Mutations in a nanobody designed against a BON domain-containing protein

The target was a BON domain-containing protein from Armatimonadota, possibly a single domain of it.

Target sequence: MVDQKDVRGLRTARTEMSKRGIDIARSDLQLRHGVLMVRGVIVPMPGSNISDVKIEMDHIARLLRQKPEIREVILDCKYQ

Starting nanobody, numbered sequentially rather than by an antibody scheme: EVQLVESGGGLVQAGGSLRLSCVASGITDGLIYMAWYRQPPGNERDWVATIQGSRIYYADSVKGRFTVSRDNAKNTLYLQMNSLEPEDTATYYCWDQDNGIWGQGTLVTVSS

In silico complex, binder last:
């Protein structure tokens, strides 16, 4: 059963990652009941100014927890 | 509901050219971060090119041979592939990150 709040939250998460220079094409994002699970591989976008992608993702996770659609973010991913 | 549909693949001789299209339907916003990826037979998907707003980036292996362009009126992303080599043989995929969607792919076969 699809929860529209979860659908909007996924869009919010992808947009925030794009805005902050994160390429998620090789990742797997799932959002269920406000819990965002990030798996797979997270990569800095071409041309981004990210020195440490893990640090940037930790920062993004904190920002995402402030969104009304997302109550928790679990990072279970690898960084390249 | 949003979809990406690639087309333009086929069989081509080495040294030839192809133009791929990725048509987006049902999308009213997003399309800011889009990319081309390819998956050679028996291998993982490899990055080919990215368009982010007005900026375009290419993998080293395709620089000077491939060109990305976009027609916003048609919601279409193009990949012009010139000087094709057998190593370019792959299924080519279009990716839109804001909407989190892949196209179904179009096969390009480059014969010697």
């Amino acid at each position: 059963m699809v929860d529209q709040k979860d659908v909007r939250g996924l869009r919010t998460a992808r947009t925030e990652m794009s805005k902050r220079g994160i390429d998620i094409a090789r990742s797997d994002l799932q959002l269920r009941h406000g819990v965002l699970m990030v798996r797979g591989v997270i990569v800095p976008m071409p041309g981004s100014n990210i020195s440490d992608v893990k640090i940037e993702m930790d920062h993004i996770a904190r920002l995402l927890r402030q969104k009304p659609e997302i109550r928790e973010v679990i990072l279970d991913c690898k960084y390249q | 509901e949003v979809q990406l549909v690639e087309s333009g693949g086929g069989l081509v001789q080495a040294g030839g050219s192809l133009r791929l299209s990725c048509v987006a339907s049902g999308i009213t916003d997003g399309l800011i971060y889009m990319a081309w990826y390819r998956q050679p037979p028996g291998n993982e998907r490899d990055w080919v090119a990215t368009i982010q707003g007005s900026r375009i980036y290419y993998a080293d292996s395709v620089k000077g041979r491939f060109t990305v362009s976009r027609d916003n009126a048609k919601n279409t992303l193009y990949l012009q592939m010139n000087s094709l080599e057998p190593e370019d043989t792959a299924t080519y995929y279009c990716w839109d990150q804001d909407n989190g969607i892949w196209g179904q792919g179009t096969l390009v076969t480059v014969s010697s």

All structures and outcomes below were computed rather than measured, and real binding may differ.

The first round tested p.Trp95Phe in the binder's CDR3, where the tryptophan lay against target Ile24 and Ala25. With this mutation, predicted binding weakened sharply, and the starting sequence remained the working design. The variant could not be placed reliably on the target. Phenylalanine is smaller than tryptophan and may have covered too little of this nonpolar patch.

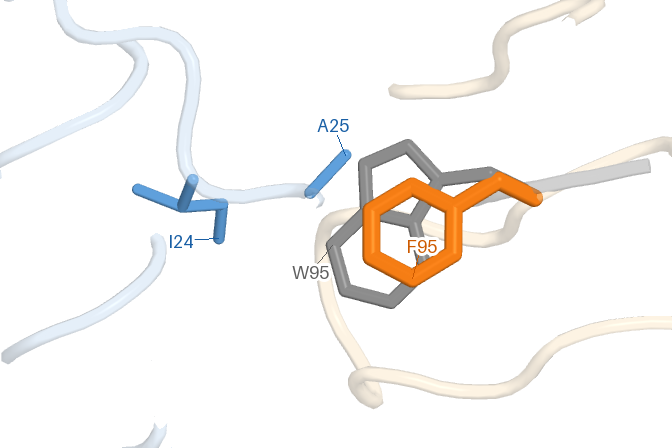
Close-up of p.Trp95Phe, with the old side chain in gray, the new one in orange and target Ile24 and Ala25 in blue. Only one of the repeated predictions is pictured each time, with dashes for its possible hydrogen bonds; the discussion ignores those that don't recur across predictions.

Round 2 introduced p.Gly100Leu at a CDR3 glycine that only grazed target Arg14. The variant was predicted to be a far worse binder than the working design. Leu100 rested against target Arg14 and Ile24, while binder Ile32, Tyr33 and Thr50 gained contacts with target Lys19, Asp23 and Met45, respectively. These additions did not explain the loss, but the loop may have needed glycine's small size or backbone freedom.

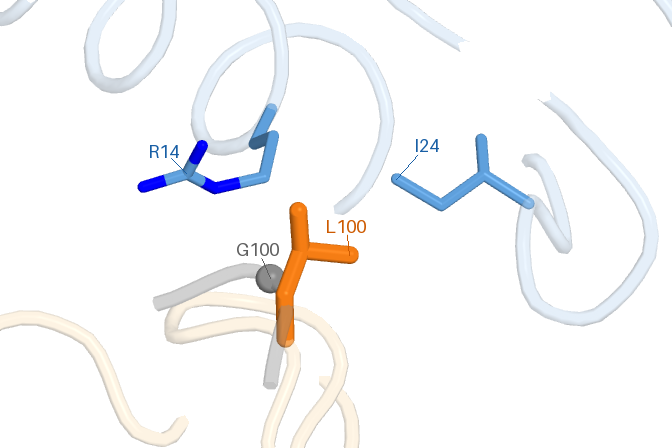
Close-up of p.Gly100Leu with target Arg14 and Ile24.

In round 3, p.Asp98Phe replaced a CDR3 aspartate whose backbone was hydrogen-bonded to target Arg14. The mutation made the modelled binder much less sticky toward the target and was discarded. Phe98 kept the backbone bond and also touched target Thr15, so the contacts gave no clear cause. A bulky nonpolar ring may have been ill suited to this polar face of the target helix.

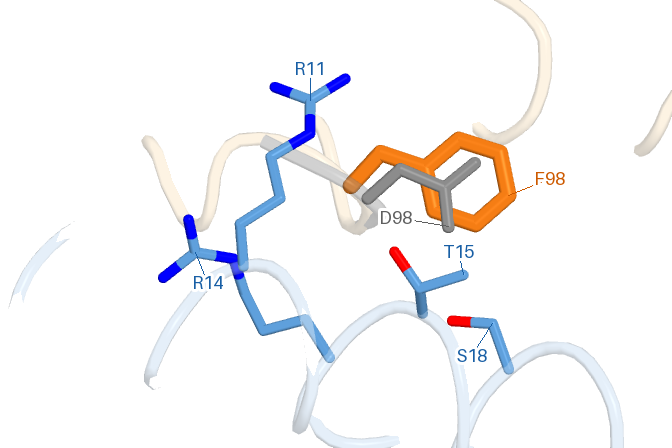
Close-up of p.Asp98Phe with target Arg11, Arg14, Thr15 and Ser18.

Round 4 returned to the binder glycine that brushed target Arg14, with p.Gly100Ile. The mutation greatly weakened predicted binding and was dropped. No dependable complex emerged. Isoleucine branches close to the backbone and may have restricted a loop conformation that glycine allowed.

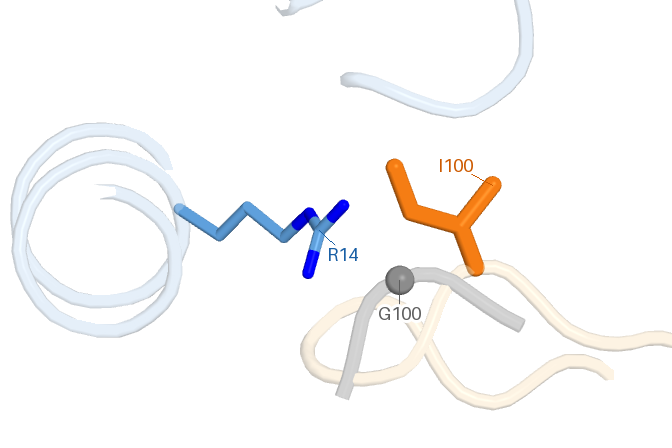
Close-up of p.Gly100Ile with target Arg14.

Round 5 combined p.Asp29Leu in CDR1 with p.Tyr57Gln in CDR2. Asp29 had made only glancing contact with target Arg11, whereas Tyr57 had lain against target Pro46 and Gly47. With this pair, predicted binding fell steeply, and neither mutation was kept. The binder's position became uncertain. Losing a negative charge near an arginine or a ring against a proline could each have mattered, but the effects could not be separated.

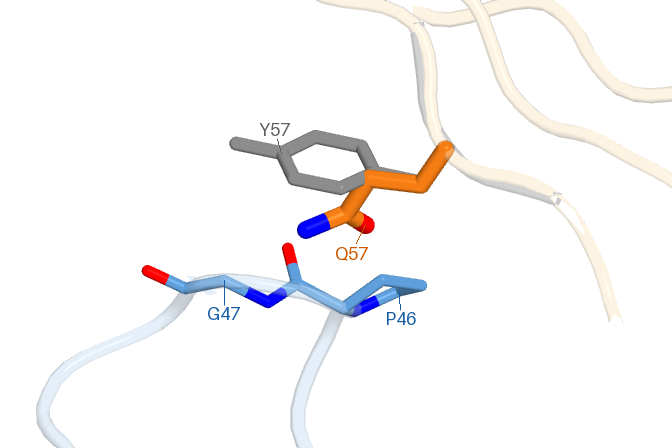
Close-up of p.Tyr57Gln with target Pro46 and Gly47, the variant laid onto the earlier design's pose.

Round 6 tested p.Tyr33Asp at a CDR1 tyrosine that leaned on target Met45. The variant was expected to bind far less well than the working design, and it found no well-defined place on the target. A short, charged side chain was probably a poor partner for methionine, and it may also have been repelled by nearby target Asp23.

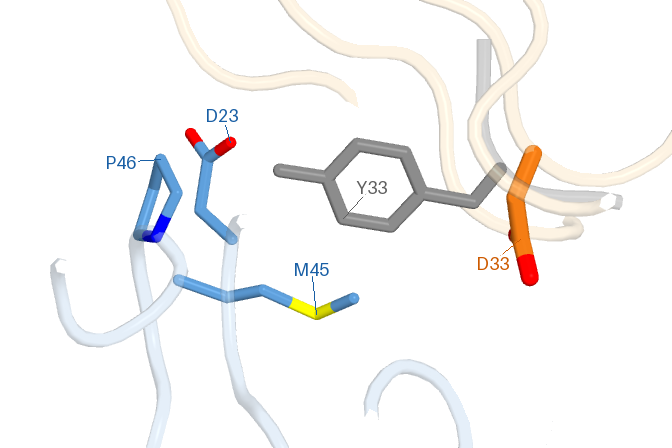
Close-up of p.Tyr33Asp with target Asp23, Met45 and Pro46, the variant laid onto the earlier design's pose.

Round 7 paired p.Tyr33Phe with p.Asp98Asn, altering the binder's ring against target Met45 and the residue whose backbone bonded to target Arg14. Together they made the binder stickier in the prediction, and this variant became the working design. Phe33 touched target Ser18 as well as Met45, Asn98 formed a hydrogen bond to Ser18 in place of the Arg14 bond, and binder Thr50 gained contact with Met45. Removing the hydroxyl may have let the ring settle better, and the neutral amide may have suited the serine, but neither mutation could be credited alone.

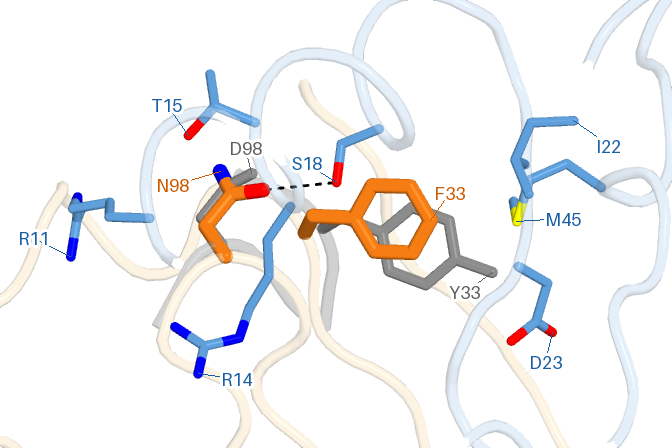
Close-up of p.Tyr33Phe and p.Asp98Asn with target Arg11, Arg14, Thr15, Ser18, Ile22, Asp23 and Met45.

In round 8, p.Phe33His changed the binder ring that now touched target Ser18 and Met45. The mutation severely weakened predicted binding, and Phe33 was retained. The variant had no trustworthy binding mode. Histidine is aromatic but smaller and more polar, which suggested that a ring alone was insufficient here.

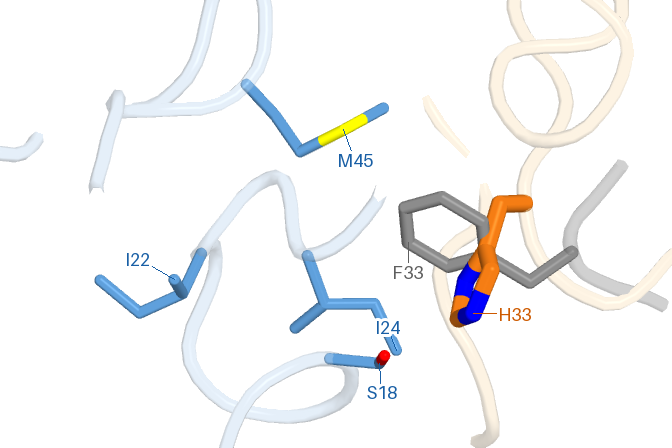
Close-up of p.Phe33His with target Ser18, Ile22, Ile24 and Met45.

Round 9 tried p.Phe33Leu at the same contact with target Ser18 and Met45. With leucine, predicted binding weakened, and the mutation was set aside. Leu33 still reached both residues, and binder Asn98 gained a hydrogen bond to target Thr15. Nonpolar character seemed enough to preserve the contacts, although a branched side chain probably fitted less closely than a flat ring.

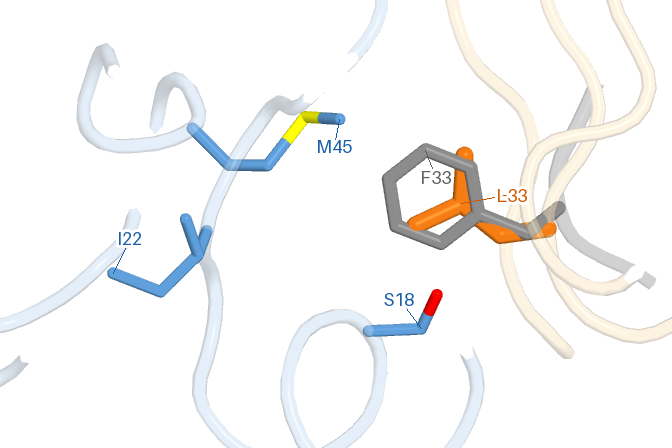
Close-up of p.Phe33Leu with target Ser18, Ile22 and Met45.

Round 10 repeated p.Trp95Phe in the updated working design, where Trp95 still covered target Ile24 and Ala25. The variant was predicted to be a much poorer binder, and again no reliable complex formed. The same result in two backgrounds supported a need for the larger indole ring.

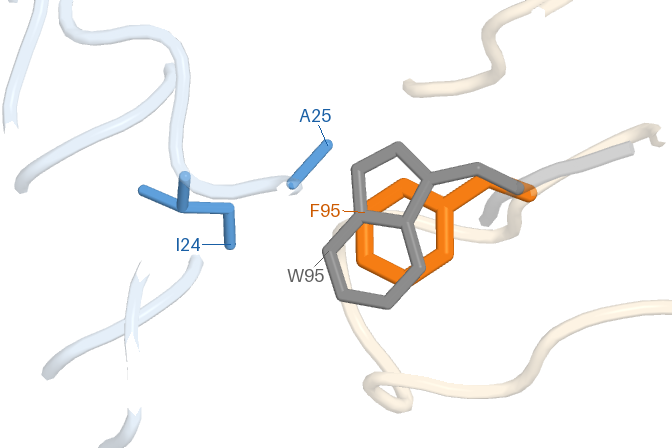
Close-up of p.Trp95Phe with target Ile24 and Ala25.

Round 11 introduced p.Thr50Glu in CDR2, where the threonine touched target Met45. The mutation left the modelled binder far less sticky and was not adopted. The nanobody took up a different pose, in which Glu50 formed salt bridges with target Arg11 and Lys67. The charge was probably unwelcome beside the nonpolar Met45 loop, and the new ion pairs did not compensate.

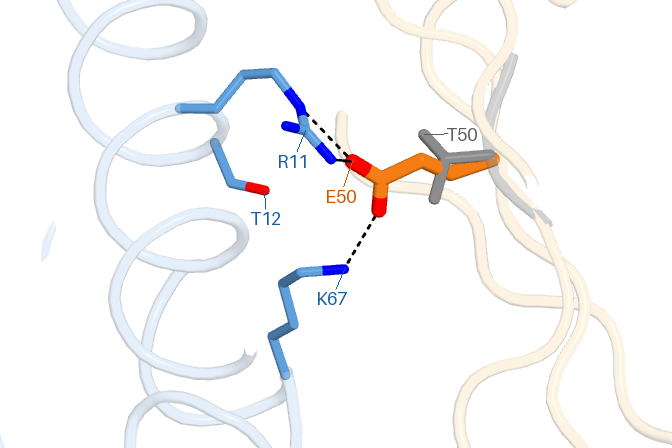
Close-up of p.Thr50Glu with target Arg11, Thr12 and Lys67, the old binder laid onto the new pose.

In round 12, p.Tyr57Leu replaced the binder ring lying across target Pro46 and Gly47. The mutation weakened predicted binding, so Tyr57 stayed. Leu57 only skimmed target Met45 and Pro46. Aromatic faces stack well on proline and on the exposed backbone of glycine, and leucine probably could not reproduce that flat contact.

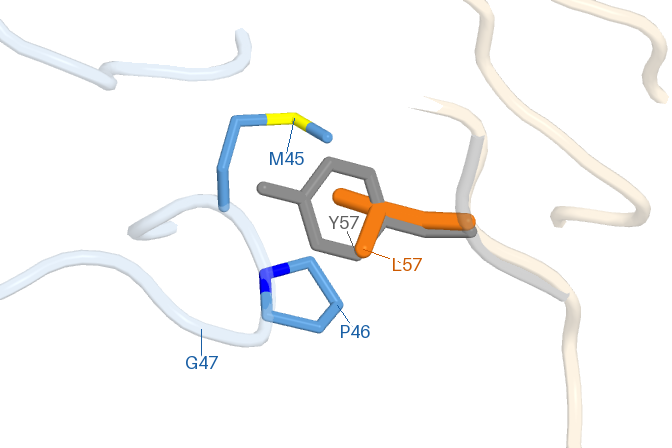
Close-up of p.Tyr57Leu with target Met45, Pro46 and Gly47.

Round 13 tested p.Thr50Ile at the binder threonine adjoining target Met45. With this mutation, predicted binding improved, and Ile50 joined Phe33 and Asn98 in the working design. Ile50 sat against target Pro46. Binder Phe33 exchanged its contact with target Met45 for one with Lys19, binder Gln52 took up Met45, and binder Asn98 gained contact with target Thr15. Isoleucine kept threonine's branched shape while replacing the hydroxyl with hydrocarbon, which probably suited this nonpolar loop, although the neighbouring adjustments may also have contributed.

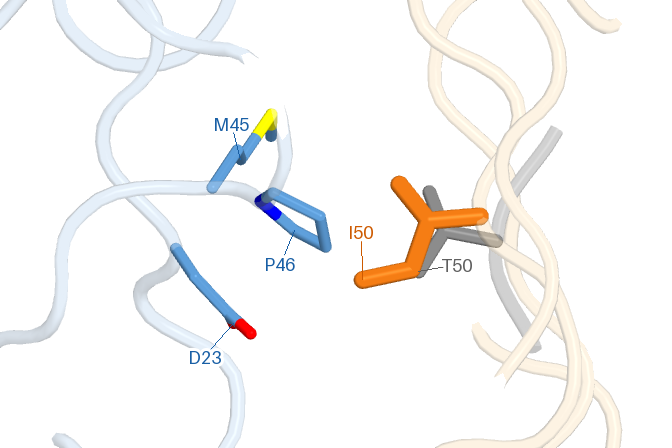
Close-up of p.Thr50Ile with target Asp23, Met45 and Pro46.

Round 14 combined p.Asp29Ser with p.Arg55Trp. By this stage binder Asp29 formed a salt bridge with target Arg11, while Arg55 in CDR2 had no consistent contact with the target. The variant was predicted to be a far worse binder than the working design and was discarded. Its placement was unresolved. Loss of the salt bridge was a plausible cause, but an effect of the bulky tryptophan could not be excluded.

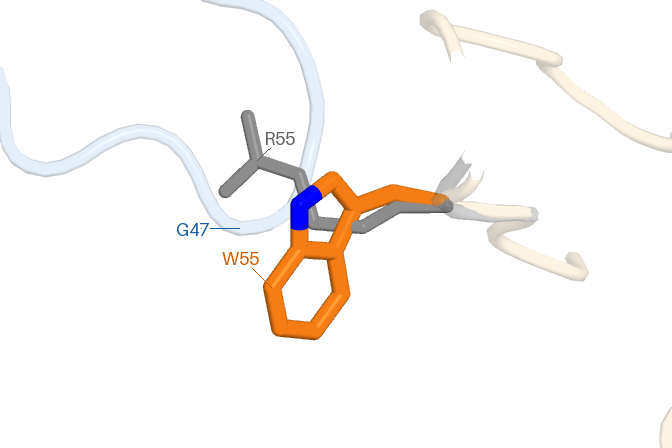
Close-up of p.Arg55Trp with target Gly47, the variant laid onto the earlier design's pose.

Round 15 applied p.Tyr57Lys to the binder tyrosine covering target Pro46 and Gly47. The mutation made the binder less sticky in the model and was not carried forward. Lys57 maintained contact with Pro46 but lost Gly47, suggesting that a narrow, flexible chain covered less of the loop than the ring had.

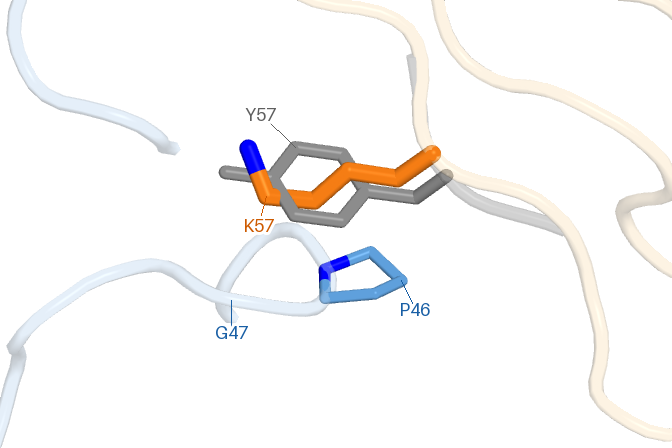
Close-up of p.Tyr57Lys with target Pro46 and Gly47.

Round 16 tried p.Tyr57Arg at the same contact with target Pro46 and Gly47. The mutation reduced predicted binding, and the tyrosine remained. Like lysine, Arg57 reached only Pro46. Its flat guanidinium group apparently could not substitute for an aromatic ring, and neither loop residue offered an opposite charge.

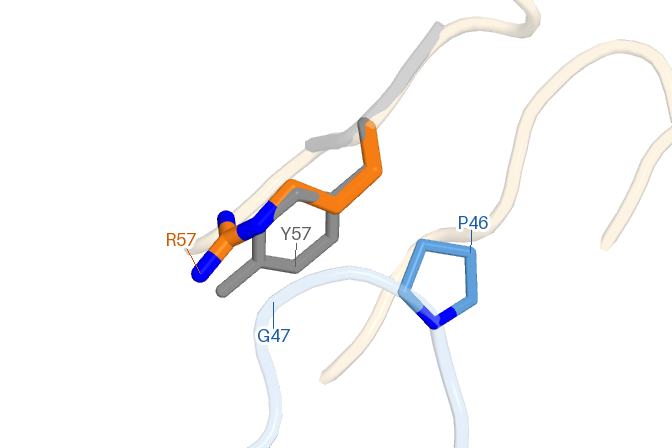
Close-up of p.Tyr57Arg with target Pro46 and Gly47.

In round 17, p.Phe33Trp enlarged the binder ring that now rested against target Ser18 and Lys19. With tryptophan, predicted binding weakened, and Phe33 was kept. Trp33 touched the same two residues, so the contacts did not account for the difference. The larger ring may simply have fitted less comfortably against the helix.

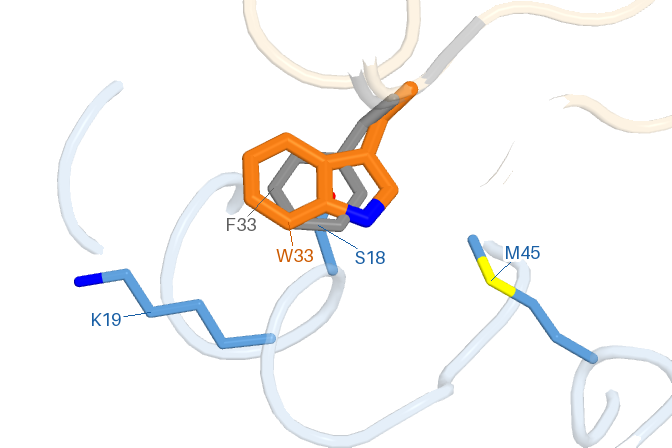
Close-up of p.Phe33Trp with target Ser18, Lys19 and Met45.

Round 18 paired p.Phe33Tyr with p.Asn99Arg in CDR3. Phe33 had contacted target Ser18 and Lys19, while Asn99, originally hydrogen-bonded to target Arg11 and Arg14, now only brushed them. The variant was expected to be a much weaker binder, and both mutations were dropped. It could not be positioned with confidence. Tyr33 had been compatible with the starting complex, so repulsion between Arg99 and the two target arginines was a reasonable suspicion, though not one tested alone.

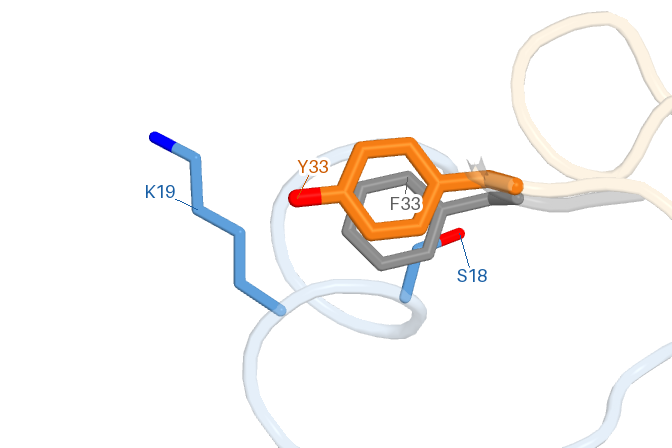
Close-up of p.Phe33Tyr with target Ser18 and Lys19, the variant laid onto the earlier design's pose.

Round 19 introduced p.Gly100Asn at the binder glycine that lightly touched target Arg14. The mutation rendered the modelled binder far less sticky and was discarded. No convincing complex was obtained. Since a polar side chain fared badly here, as two nonpolar ones had, the position probably depended on glycine's compactness or flexibility.

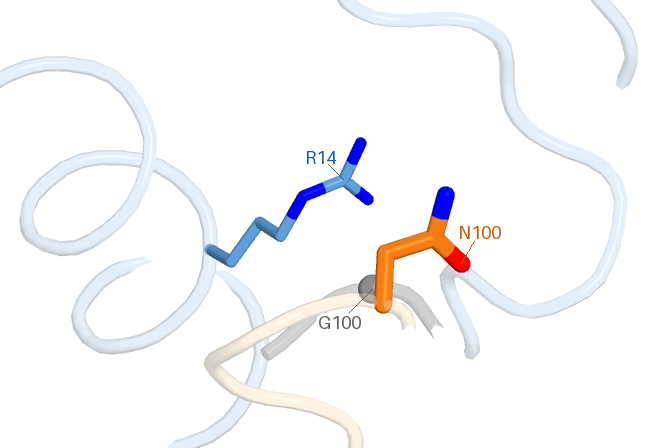
Close-up of p.Gly100Asn with target Arg14.

The best design overall came from round 13 and carried p.Tyr33Phe, p.Thr50Ile and p.Asp98Asn. It was predicted to bind far better than the starting nanobody, and its interface was modelled with confidence.

Final sequence: EVQLVESGGGLVQAGGSLRLSCVASGITDGLIFMAWYRQPPGNERDWVAIIQGSRIYYADSVKGRFTVSRDNAKNTLYLQMNSLEPEDTATYYCWDQNNGIWGQGTLVTVSS

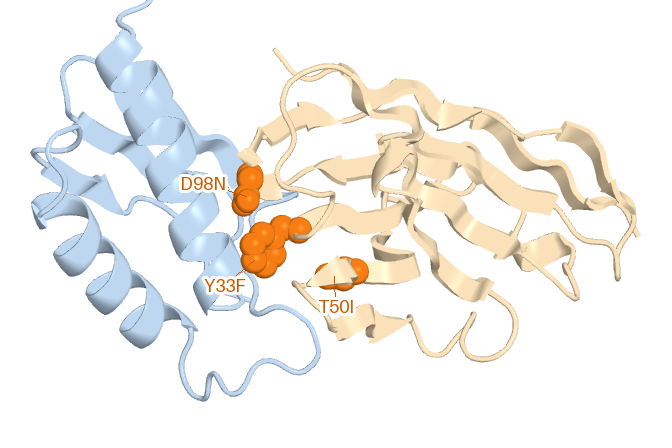
The whole final complex, with the target in pale blue, the binder in pale orange and the side chains that differ from the start as orange spheres.

The predictions favored a binder that covered two nonpolar loop patches on the target. At target Ile24 and Ala25 they preferred tryptophan to phenylalanine at binder position 95, flanked by framework Trp102 and Tyr37, the latter also hydrogen-bonding to target Asp23. Along target Met45, Pro46 and Gly47 they favored nonpolar isoleucine at position 50 and aromatic tyrosine at 57, accompanied by Trp47 and Gln52.

On the target helix, the favored design placed a medium-sized nonpolar ring, Phe33, against Ser18 and Lys19, a small polar amide, Asn98, beside Thr15 and Ser18, and acidic Asp29 against Arg11. Binder Gln97 bridged helix and loop through hydrogen bonds to target Ser18 and the backbone of Ile22 and Ile24. Tyr37, Trp47, Gln52, Gln97 and Trp102 were never mutated, and Asp29 and Asn98 were supported only by contacts and paired mutations.

The predictions argued against replacing binder Gly100, putting charged or strongly polar groups at 33, introducing a negative charge at 50, removing the ring at 57 or placing a bulky ring at 98, and more tentatively against a positive charge at 99. Added contacts alone did not ensure better predicted binding, which appeared to depend on matching each side chain's size and polarity to the surface opposite.